The starting design was an 84-residue minibinder of three helices, and it had no reliably placed position on its target, a DUF1311 domain-containing protein from Geobacteraceae. Binding was never measured, and every structure and effect described here came from a structure prediction model.

Target sequence: MRGLTITVCLLTILLTATSSHSALKITETDRIDDAYSACLDKSKGVTANMNNCSGDAISKMDKRMNQVYKALMEKLPKPKQELLKNTQRKWLAWRTTEQDLSYALDPNEGGTLQSVSAGGFAYEMLKRRVQELERYLNELEL

Starting design: DDDDDFEDDLRYLIFYLTREVRKLVSKADKNGDNREEAFALLAQYYSLIHKLRRAAENGDSGGVEAIISQIENLISELEALADR

The predicted pose of the binder on its target:
């Protein structure tokens, strides 16, 4: 019954919520996400391949983060540049400690499942930050 | 703020599903020689989650429904594998 209950809740929530969105523009972040998904499809569950997929996606998303950060710095007046710089520095420090905590709390300690999961978590944290910075940039371009 | 509520609901759902999927993969891995198949399903799961997030962000309700169905089938496969 747990699986059926989850299914019903999923369909209800998603059907009611998805009707409010419409914009269909492919961004560089979306392309990195698609490439990661395609890499995982080709991995066939070989953990070395899955870890390579995550490493490549993280590297590309980090480059994207730096691109968006640079674009923001170029558009912001100097006092706001300092706010962004300080916030980004603190986010990078927080990311490191959050990754350590997530790894330590993983119930699958000491195995390849833990490693694969850590790669996925690291990617999602980074992607979320990039999307936050992109939202700031979009607001400035209005 | 319907978009904020939806994004939060989607995040909680994905967190719950991922936790359950990881439990099933761990069980299948420990209970037999099912490691390769379990990790193949895990890789497929992560790929589907990325596609799900993108479909939801784009307002592609048909895509969301199709991906949810694929995740349901995948979870059923994992449950069967974990019970062997």
């Amino acid at each position: 019954m747990r699986g059926l209950t989850i299914t019903v809740c999923l369909l209800t929530i998603l059907l009611t919520a998805t009707s409010s969105h419409s914009a269909l523009k492919i961004t560089e972040t979306d392309r990195i996400d698609d490439a990661y998904s395609a890499c995982l499809d080709k991995s066939k569950g070989v953990t070395a391949n899955m870890n390579n997929c995550s490493g490549d996606a993280i590297s590309k998303m980090d480059k994207r983060m730096n691109q968006v950060y640079k674009a923001l710095m170029e558009k912001l007046p100097k006092p706001k540049q300092e706010l962004l710089k300080n916030t980004q520095r603190k986010w990078l420090a927080w990311r490191t400690t959050e990754q350590d905590l997530s790894y330590a709390l993983d119930p699958n300690e000491g195995g390849t499942l833990q490693s694969v999961s850590a790669g996925g978590f690291a990617y999602e944290m980074l992607k979320r930050r990039v999307q936050e910075l992109e939202r700031y940039l979009n607001e400035l371009e209005l | 703020d319907d978009d904020d509520d939806f994004e939060d609901d989607l995040r909680y759902l994905i967190f719950y599903l991922t936790r359950e999927v990881r439990k099933l993969v761990s069980k299948a891995d420990k209970n037999g020689d099912n490691r390769e198949e379990a990790f193949a399903l895990l890789a497929q799961y992560y790929s589907l989650i990325h596609k799900l997030r993108r479909a939801a962000e784009n307002g592609d309700s048909g895509g969301v429904e199709a991906i949810i169905s694929q995740i349901e089938n995948l979870i059923s496969e994992l449950e069967a594998l974990a019970d062997r």

Each mutant carried one substitution in the binder and was compared with the baseline, the best design up to that point.

The first mutant, p.Asp9Phe, replaced an aspartate in helix 1 that had no assignable partner, since the pose was unsettled. The calculation showed no real preference, and the starting design remained the baseline. The phenylalanine lay against target Leu10, but this nonpolar contact was apparently not enough to help.

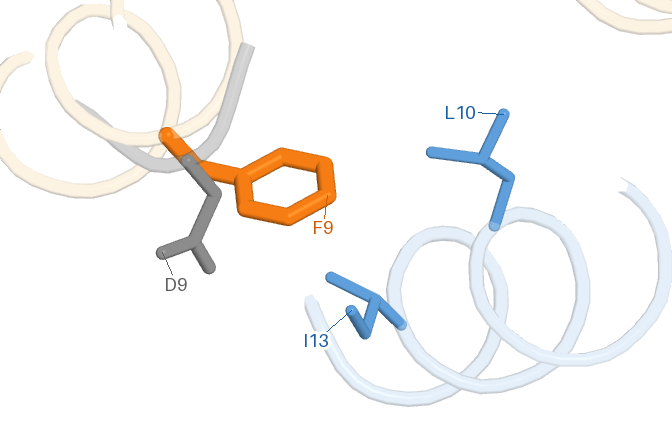
The p.Asp9Phe substitution near target Leu10 and Ile13, with the old side chain in gray, the new one in orange and target residues in blue. In every panel, a dashed line is a polar contact in that particular model; the description keeps to bonds found in a majority of the models.

In helix 3, p.Ile75Val shortened an isoleucine whose contacts were likewise uncertain. This mutant was favored by the calculation and became the baseline. The binder now took a definite position, with its Val75 against target Leu4. Valine keeps the branched, nonpolar character of isoleucine with one carbon fewer, which may have allowed a closer fit.

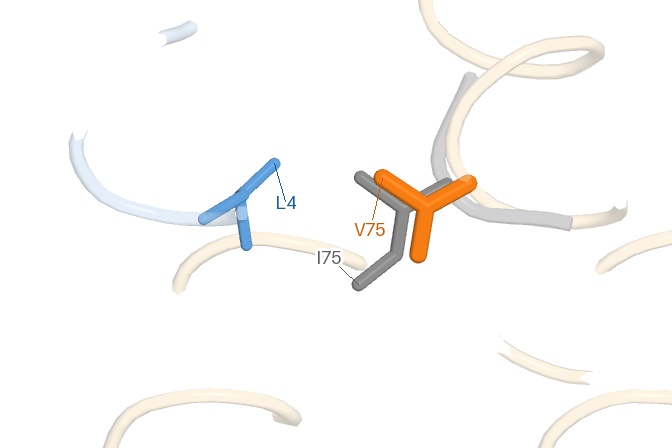
The p.Ile75Val substitution beside target Leu4.

Binder Glu20, in helix 1, also rested on target Leu4, and p.Glu20Lys reversed its charge. The calculation disfavored the substitution. The pose became uncertain again, leaving no contacts to interpret, although repulsion from nearby target Arg2 was one possible cause.

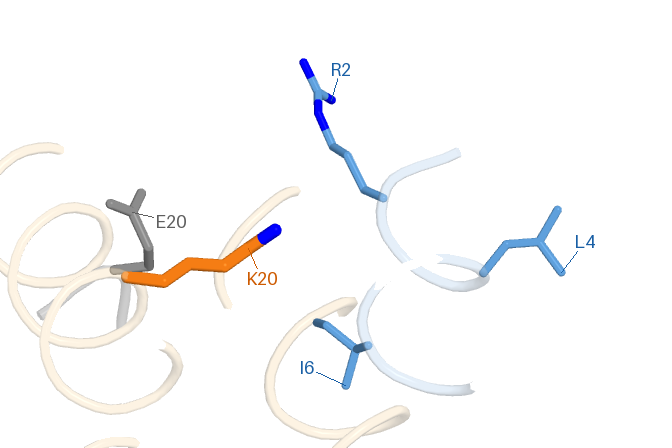
The p.Glu20Lys substitution with target Arg2, Leu4 and Ile6.

Farther along helix 1, p.Ser26Pro replaced a serine that hydrogen-bonded to Asn108 in a target loop. It was strongly disfavored, and no dependable pose emerged. Proline has neither a hydroxyl nor a backbone amide hydrogen, so it could have both removed the bond and distorted the helix.

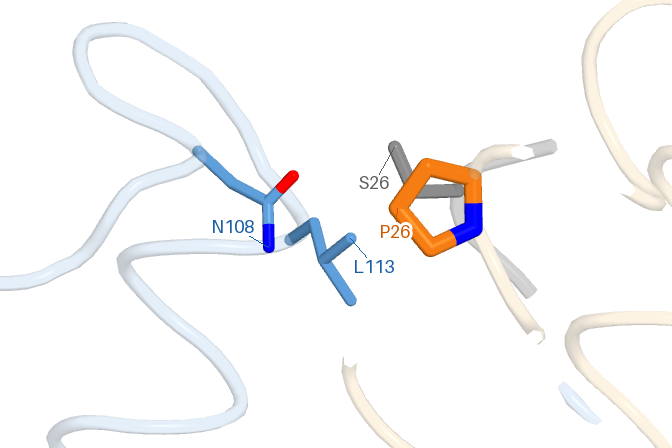
The p.Ser26Pro substitution with target Asn108 and Leu113.

The p.Phe15Gln mutant exchanged a helix 1 phenylalanine, which had no persistent contact with the target, for a polar residue. Favored by the calculation, it became the new baseline. The glutamine made no lasting contact either, but elsewhere binder Leu13 gained packing on target Thr7, binder Arg54 on target Asp34, and binder Ala56 on target Leu15. The benefit was presumably indirect, perhaps a small change in how the helices sat.

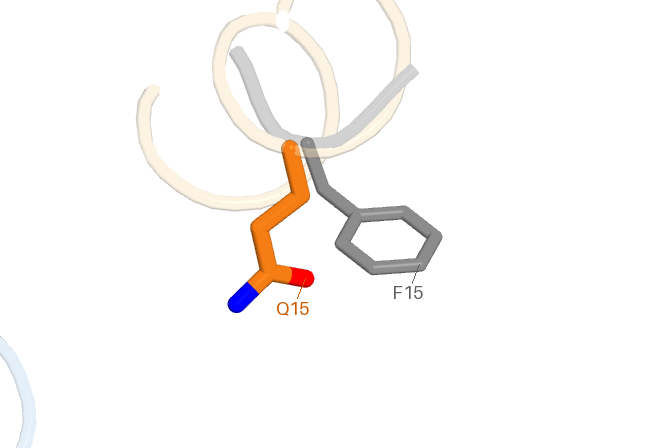
The p.Phe15Gln substitution, with no target residue near enough to be drawn.

Binder Ser61, in helix 3, also lacked a regular partner, and p.Ser61Asp gave it a negative charge. The result was essentially neutral, so the baseline stood. The aspartate only grazed target Leu15, which offers a carboxylate nothing to pair with.

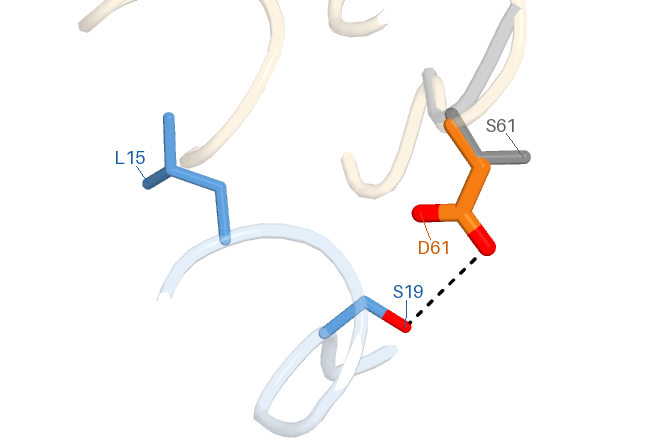
The p.Ser61Asp substitution near target Leu15 and Ser19.

In helix 2, binder Glu57 lay close to the like charge of target Asp30, and p.Glu57Lys made the position positive. The calculation favored this mutant, which was carried forward. The lysine packed against target Asp30 and formed a salt bridge with it, while binder Arg54 gave up its own packing and bridge to that aspartate. Turning a repulsion into an attraction probably outweighed the loss.

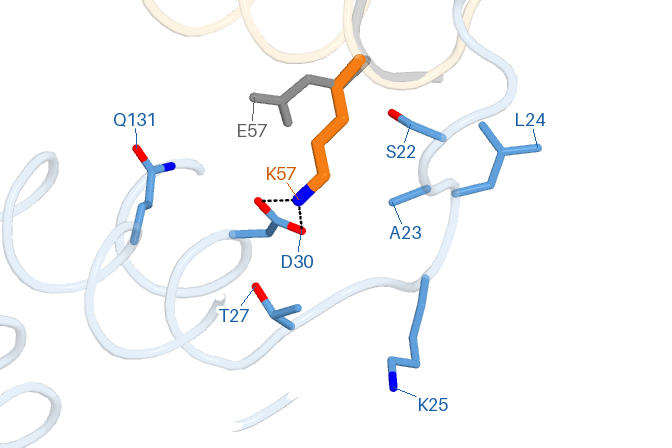
The p.Glu57Lys substitution with target Asp30 and neighbors including Leu24, Lys25 and Thr27.

The p.Arg35Gln mutant altered a helix 2 arginine that hydrogen-bonded to target Thr112. It was neither favored nor disfavored, and the arginine was kept. The shorter glutamine hardly reached the threonine, suggesting that the original bond contributed little.

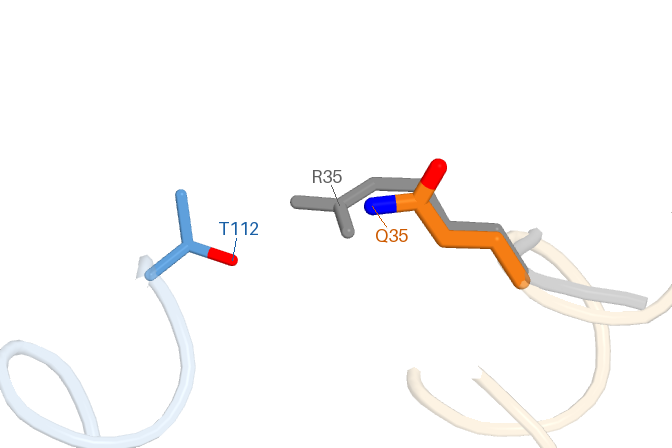
The p.Arg35Gln substitution beside target Thr112.

Binder Val64, in helix 3, sat against target Leu15, and p.Val64Tyr put a large aromatic ring in its place. This was disfavored by the calculation. The tyrosine packed on target Leu15 and Thr16 and hydrogen-bonded to the backbone of that leucine. Other contacts appeared, including a hydrogen bond from binder His50 to target Glu124, but binder Leu10 lost target Leu15 and binder His50 lost target Ser37. The ring may have gained its contacts at the cost of shifting a better overall fit.

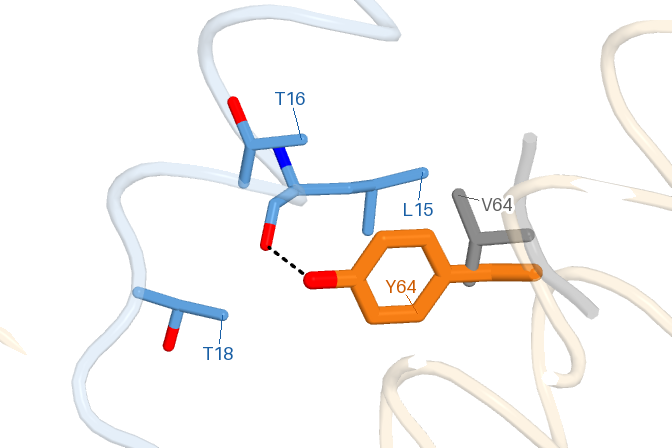
The p.Val64Tyr substitution with target Leu15, Thr16 and Thr18.

With p.Lys57His, an imidazole replaced the binder lysine that packed against and ion-paired with target Asp30. The calculation disfavored it, and the lysine stayed. The histidine merely brushed target Ser22 and Ala23, although binder Arg54 resumed packing on the aspartate. Histidine is shorter and mostly uncharged, so this result, like that for glutamate, pointed to a preference for a long, positive side chain.

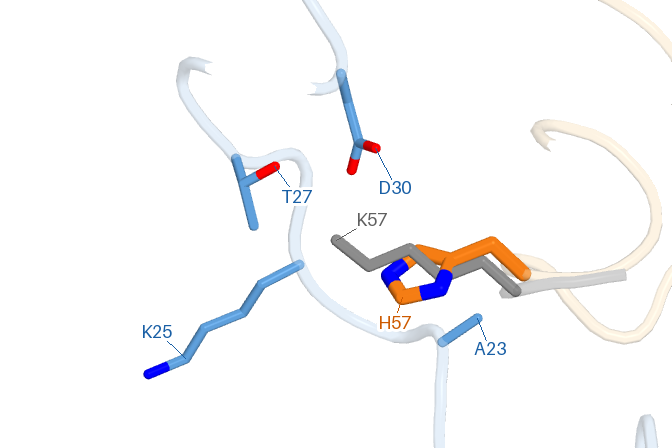
The p.Lys57His substitution with target Ala23, Lys25, Thr27 and Asp30.

Binder Arg54, in helix 2, formed a salt bridge with target Asp34, and p.Arg54Lys preserved its charge. The mutant was heavily disfavored. Yet the lysine kept the bridge, and binder Phe39 gained packing on target Thr112, so the contacts did not explain the result. The broad guanidinium group of arginine may have supplied a geometry that a single amino group could not.

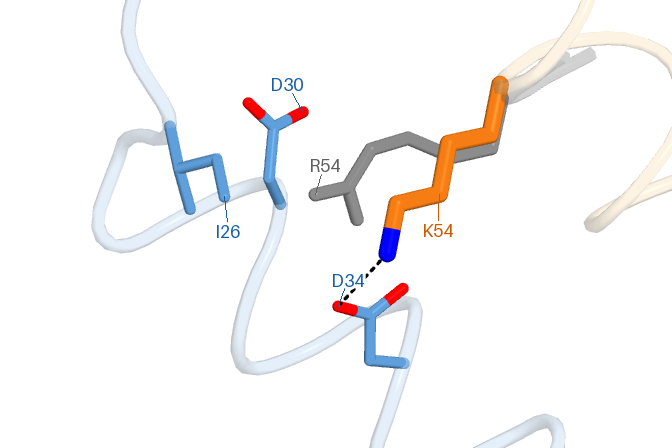
The p.Arg54Lys substitution with target Ile26, Asp30 and Asp34.

In helix 1, p.Leu13Ile swapped in an isomer for a leucine that nestled against target Thr7, Leu10 and Leu11. The calculation rated the two about equally, and the baseline was unchanged. Isoleucine lost the threonine but held both target leucines, so this patch seemed to accept either nonpolar shape.

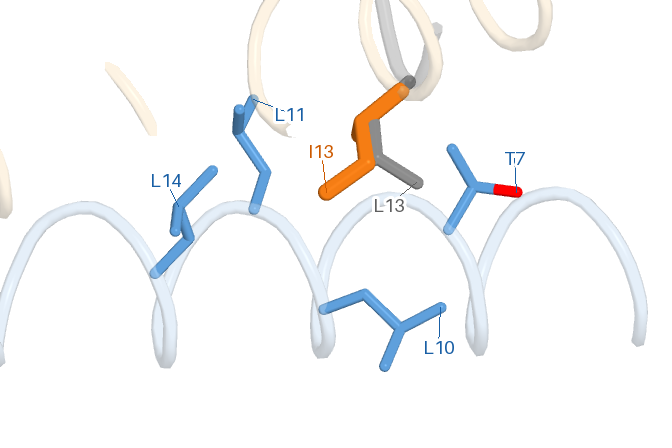
The p.Leu13Ile substitution with target Thr7, Leu10, Leu11 and Leu14.

The p.Leu24Ala mutant trimmed a helix 1 leucine that only skimmed target Leu4. It was disfavored and set aside. Alanine had no sustained target contact, and packing was also lost between binder Leu10 and target Leu14 and between binder Leu13 and target Thr7. These distant losses suggested that the leucine helped to hold its helix in position.

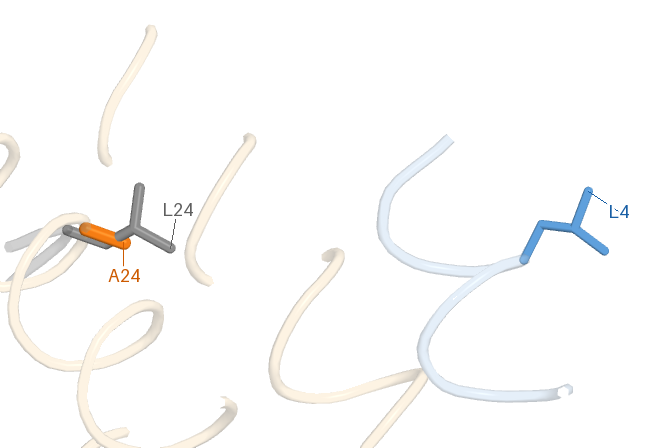
The p.Leu24Ala substitution near target Leu4.

Binder His50, in helix 2, hydrogen-bonded to target Asp33 and packed on target Asp33, Tyr36, Ser37 and Tyr123; p.His50Tyr enlarged its ring. The calculation strongly favored this mutant, making it the baseline. The tyrosine lay against target Asp33, Tyr36, Tyr123 and Glu124, and its hydrogen bond went to Glu124 instead. Binder Ser47 picked up packing on target Ser37, binder Phe39 met target Thr112, and the backbones of binder Lys57 and target Leu24 formed a hydrogen bond. The longer ring probably filled this aromatic site better while bringing a hydroxyl to its acidic edge.

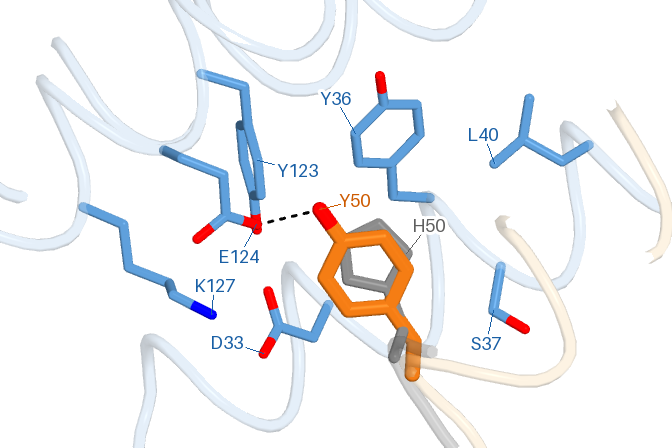
The p.His50Tyr substitution among target residues including Asp33, Tyr36, Ser37, Tyr123 and Glu124.

In helix 3, p.Glu65Arg reversed the charge of a glutamate in glancing contact with target Thr16. No clear preference emerged, and the glutamate was retained. Arginine packed more fully on the threonine, but an uncharged partner presumably gave little reason to choose either sign.

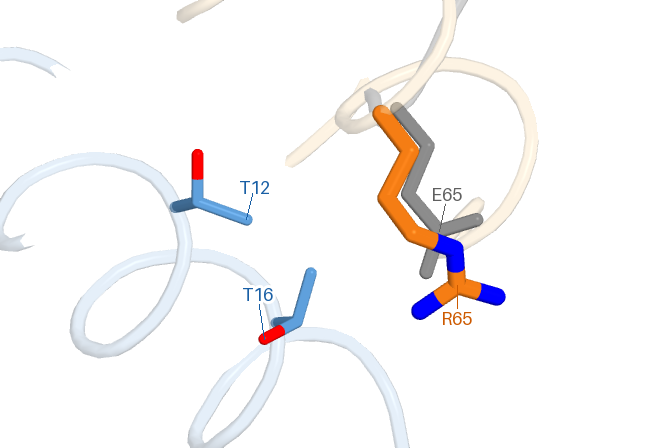
The p.Glu65Arg substitution with target Thr12 and Thr16.

Binder Tyr12, in helix 1, had no consistent target contact, and p.Tyr12Asp made it small and acidic. The calculation was indifferent, leaving the baseline as it was. The aspartate also stayed clear of the target, which may explain the tolerance, although binder Phe6 lost its packing on target Leu15.

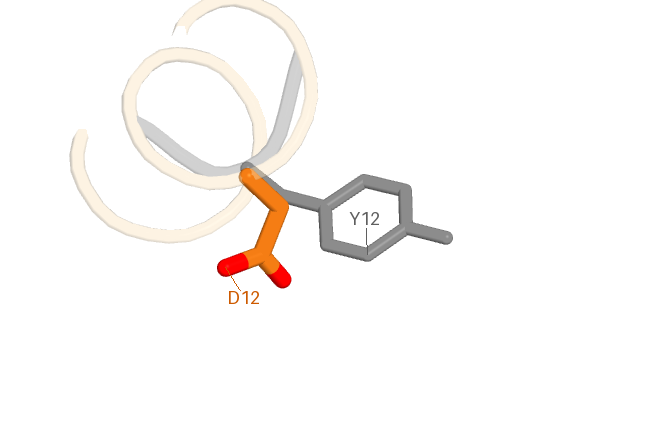
The p.Tyr12Asp substitution, with no target residue close enough to show.

The p.Val25Leu mutant lengthened a helix 1 valine that rested on target Leu113. This substitution was disfavored by the calculation. Leucine kept that contact, but binder Tyr16 came away from target Gly3, and binder Ser47 lost its packing on target Ser37. The extra bulk may have nudged the binder off its seat.

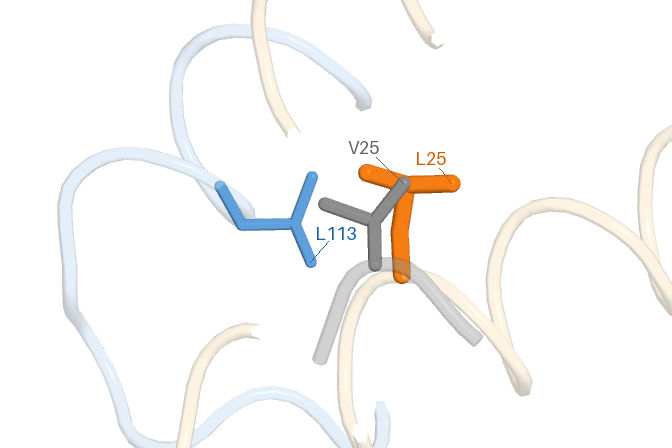
The p.Val25Leu substitution beside target Leu113.

The best design overall was p.Phe15Gln/p.His50Tyr/p.Glu57Lys/p.Ile75Val. The calculation favored it by a wide margin over the starting design and placed it on the target with confidence.

Final design: DDDDDFEDDLRYLIQYLTREVRKLVSKADKNGDNREEAFALLAQYYSLIYKLRRAAKNGDSGGVEAIISQIENLVSELEALADR

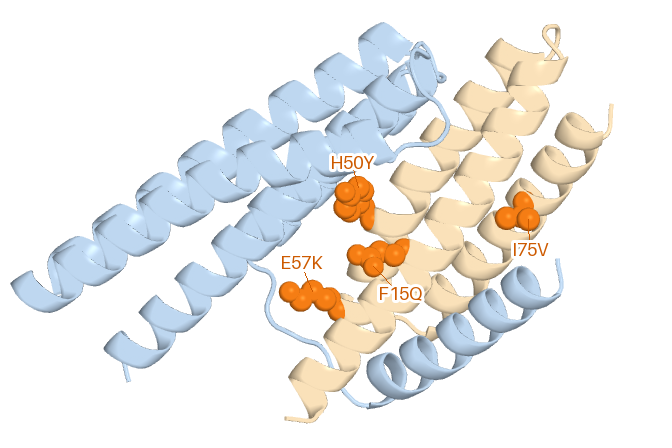
The whole final complex, with the target in pale blue, the binder in pale orange and the side chains that differ from the start as orange spheres.

For this target, the predictions favored a largely nonpolar surface along its N-terminal helix, supplied by binder Phe6, Leu10, Leu13, Val64, Ile68 and Val75. Binder Val25 covered target Leu113, and the untested binder Phe39, Leu42, Ala43 and Tyr46 covered the region around target Thr47 and Met50. The largest predicted gain came from tyrosine at binder position 50, with its ring against target Tyr36 and Tyr123 and its hydroxyl at target Glu124. The target's acidic residues called for long, positive partners, specifically binder Arg54 for target Asp34 and binder Lys57 for target Asp30; untested salt bridges also joined binder Arg22 to target Asp106 and binder Lys51 to target Asp41.

Away from the target, glutamine was preferred to phenylalanine at binder position 15, while positions 9, 12, 35, 61 and 65 tolerated the substitutions tried. The predictions argued against extra bulk at binder positions 25 and 64, alanine at 24, proline at 26, lysine at 20 or 54, and glutamate or histidine at 57. An added contact was favorable only when the rest of the modelled interface could accommodate it.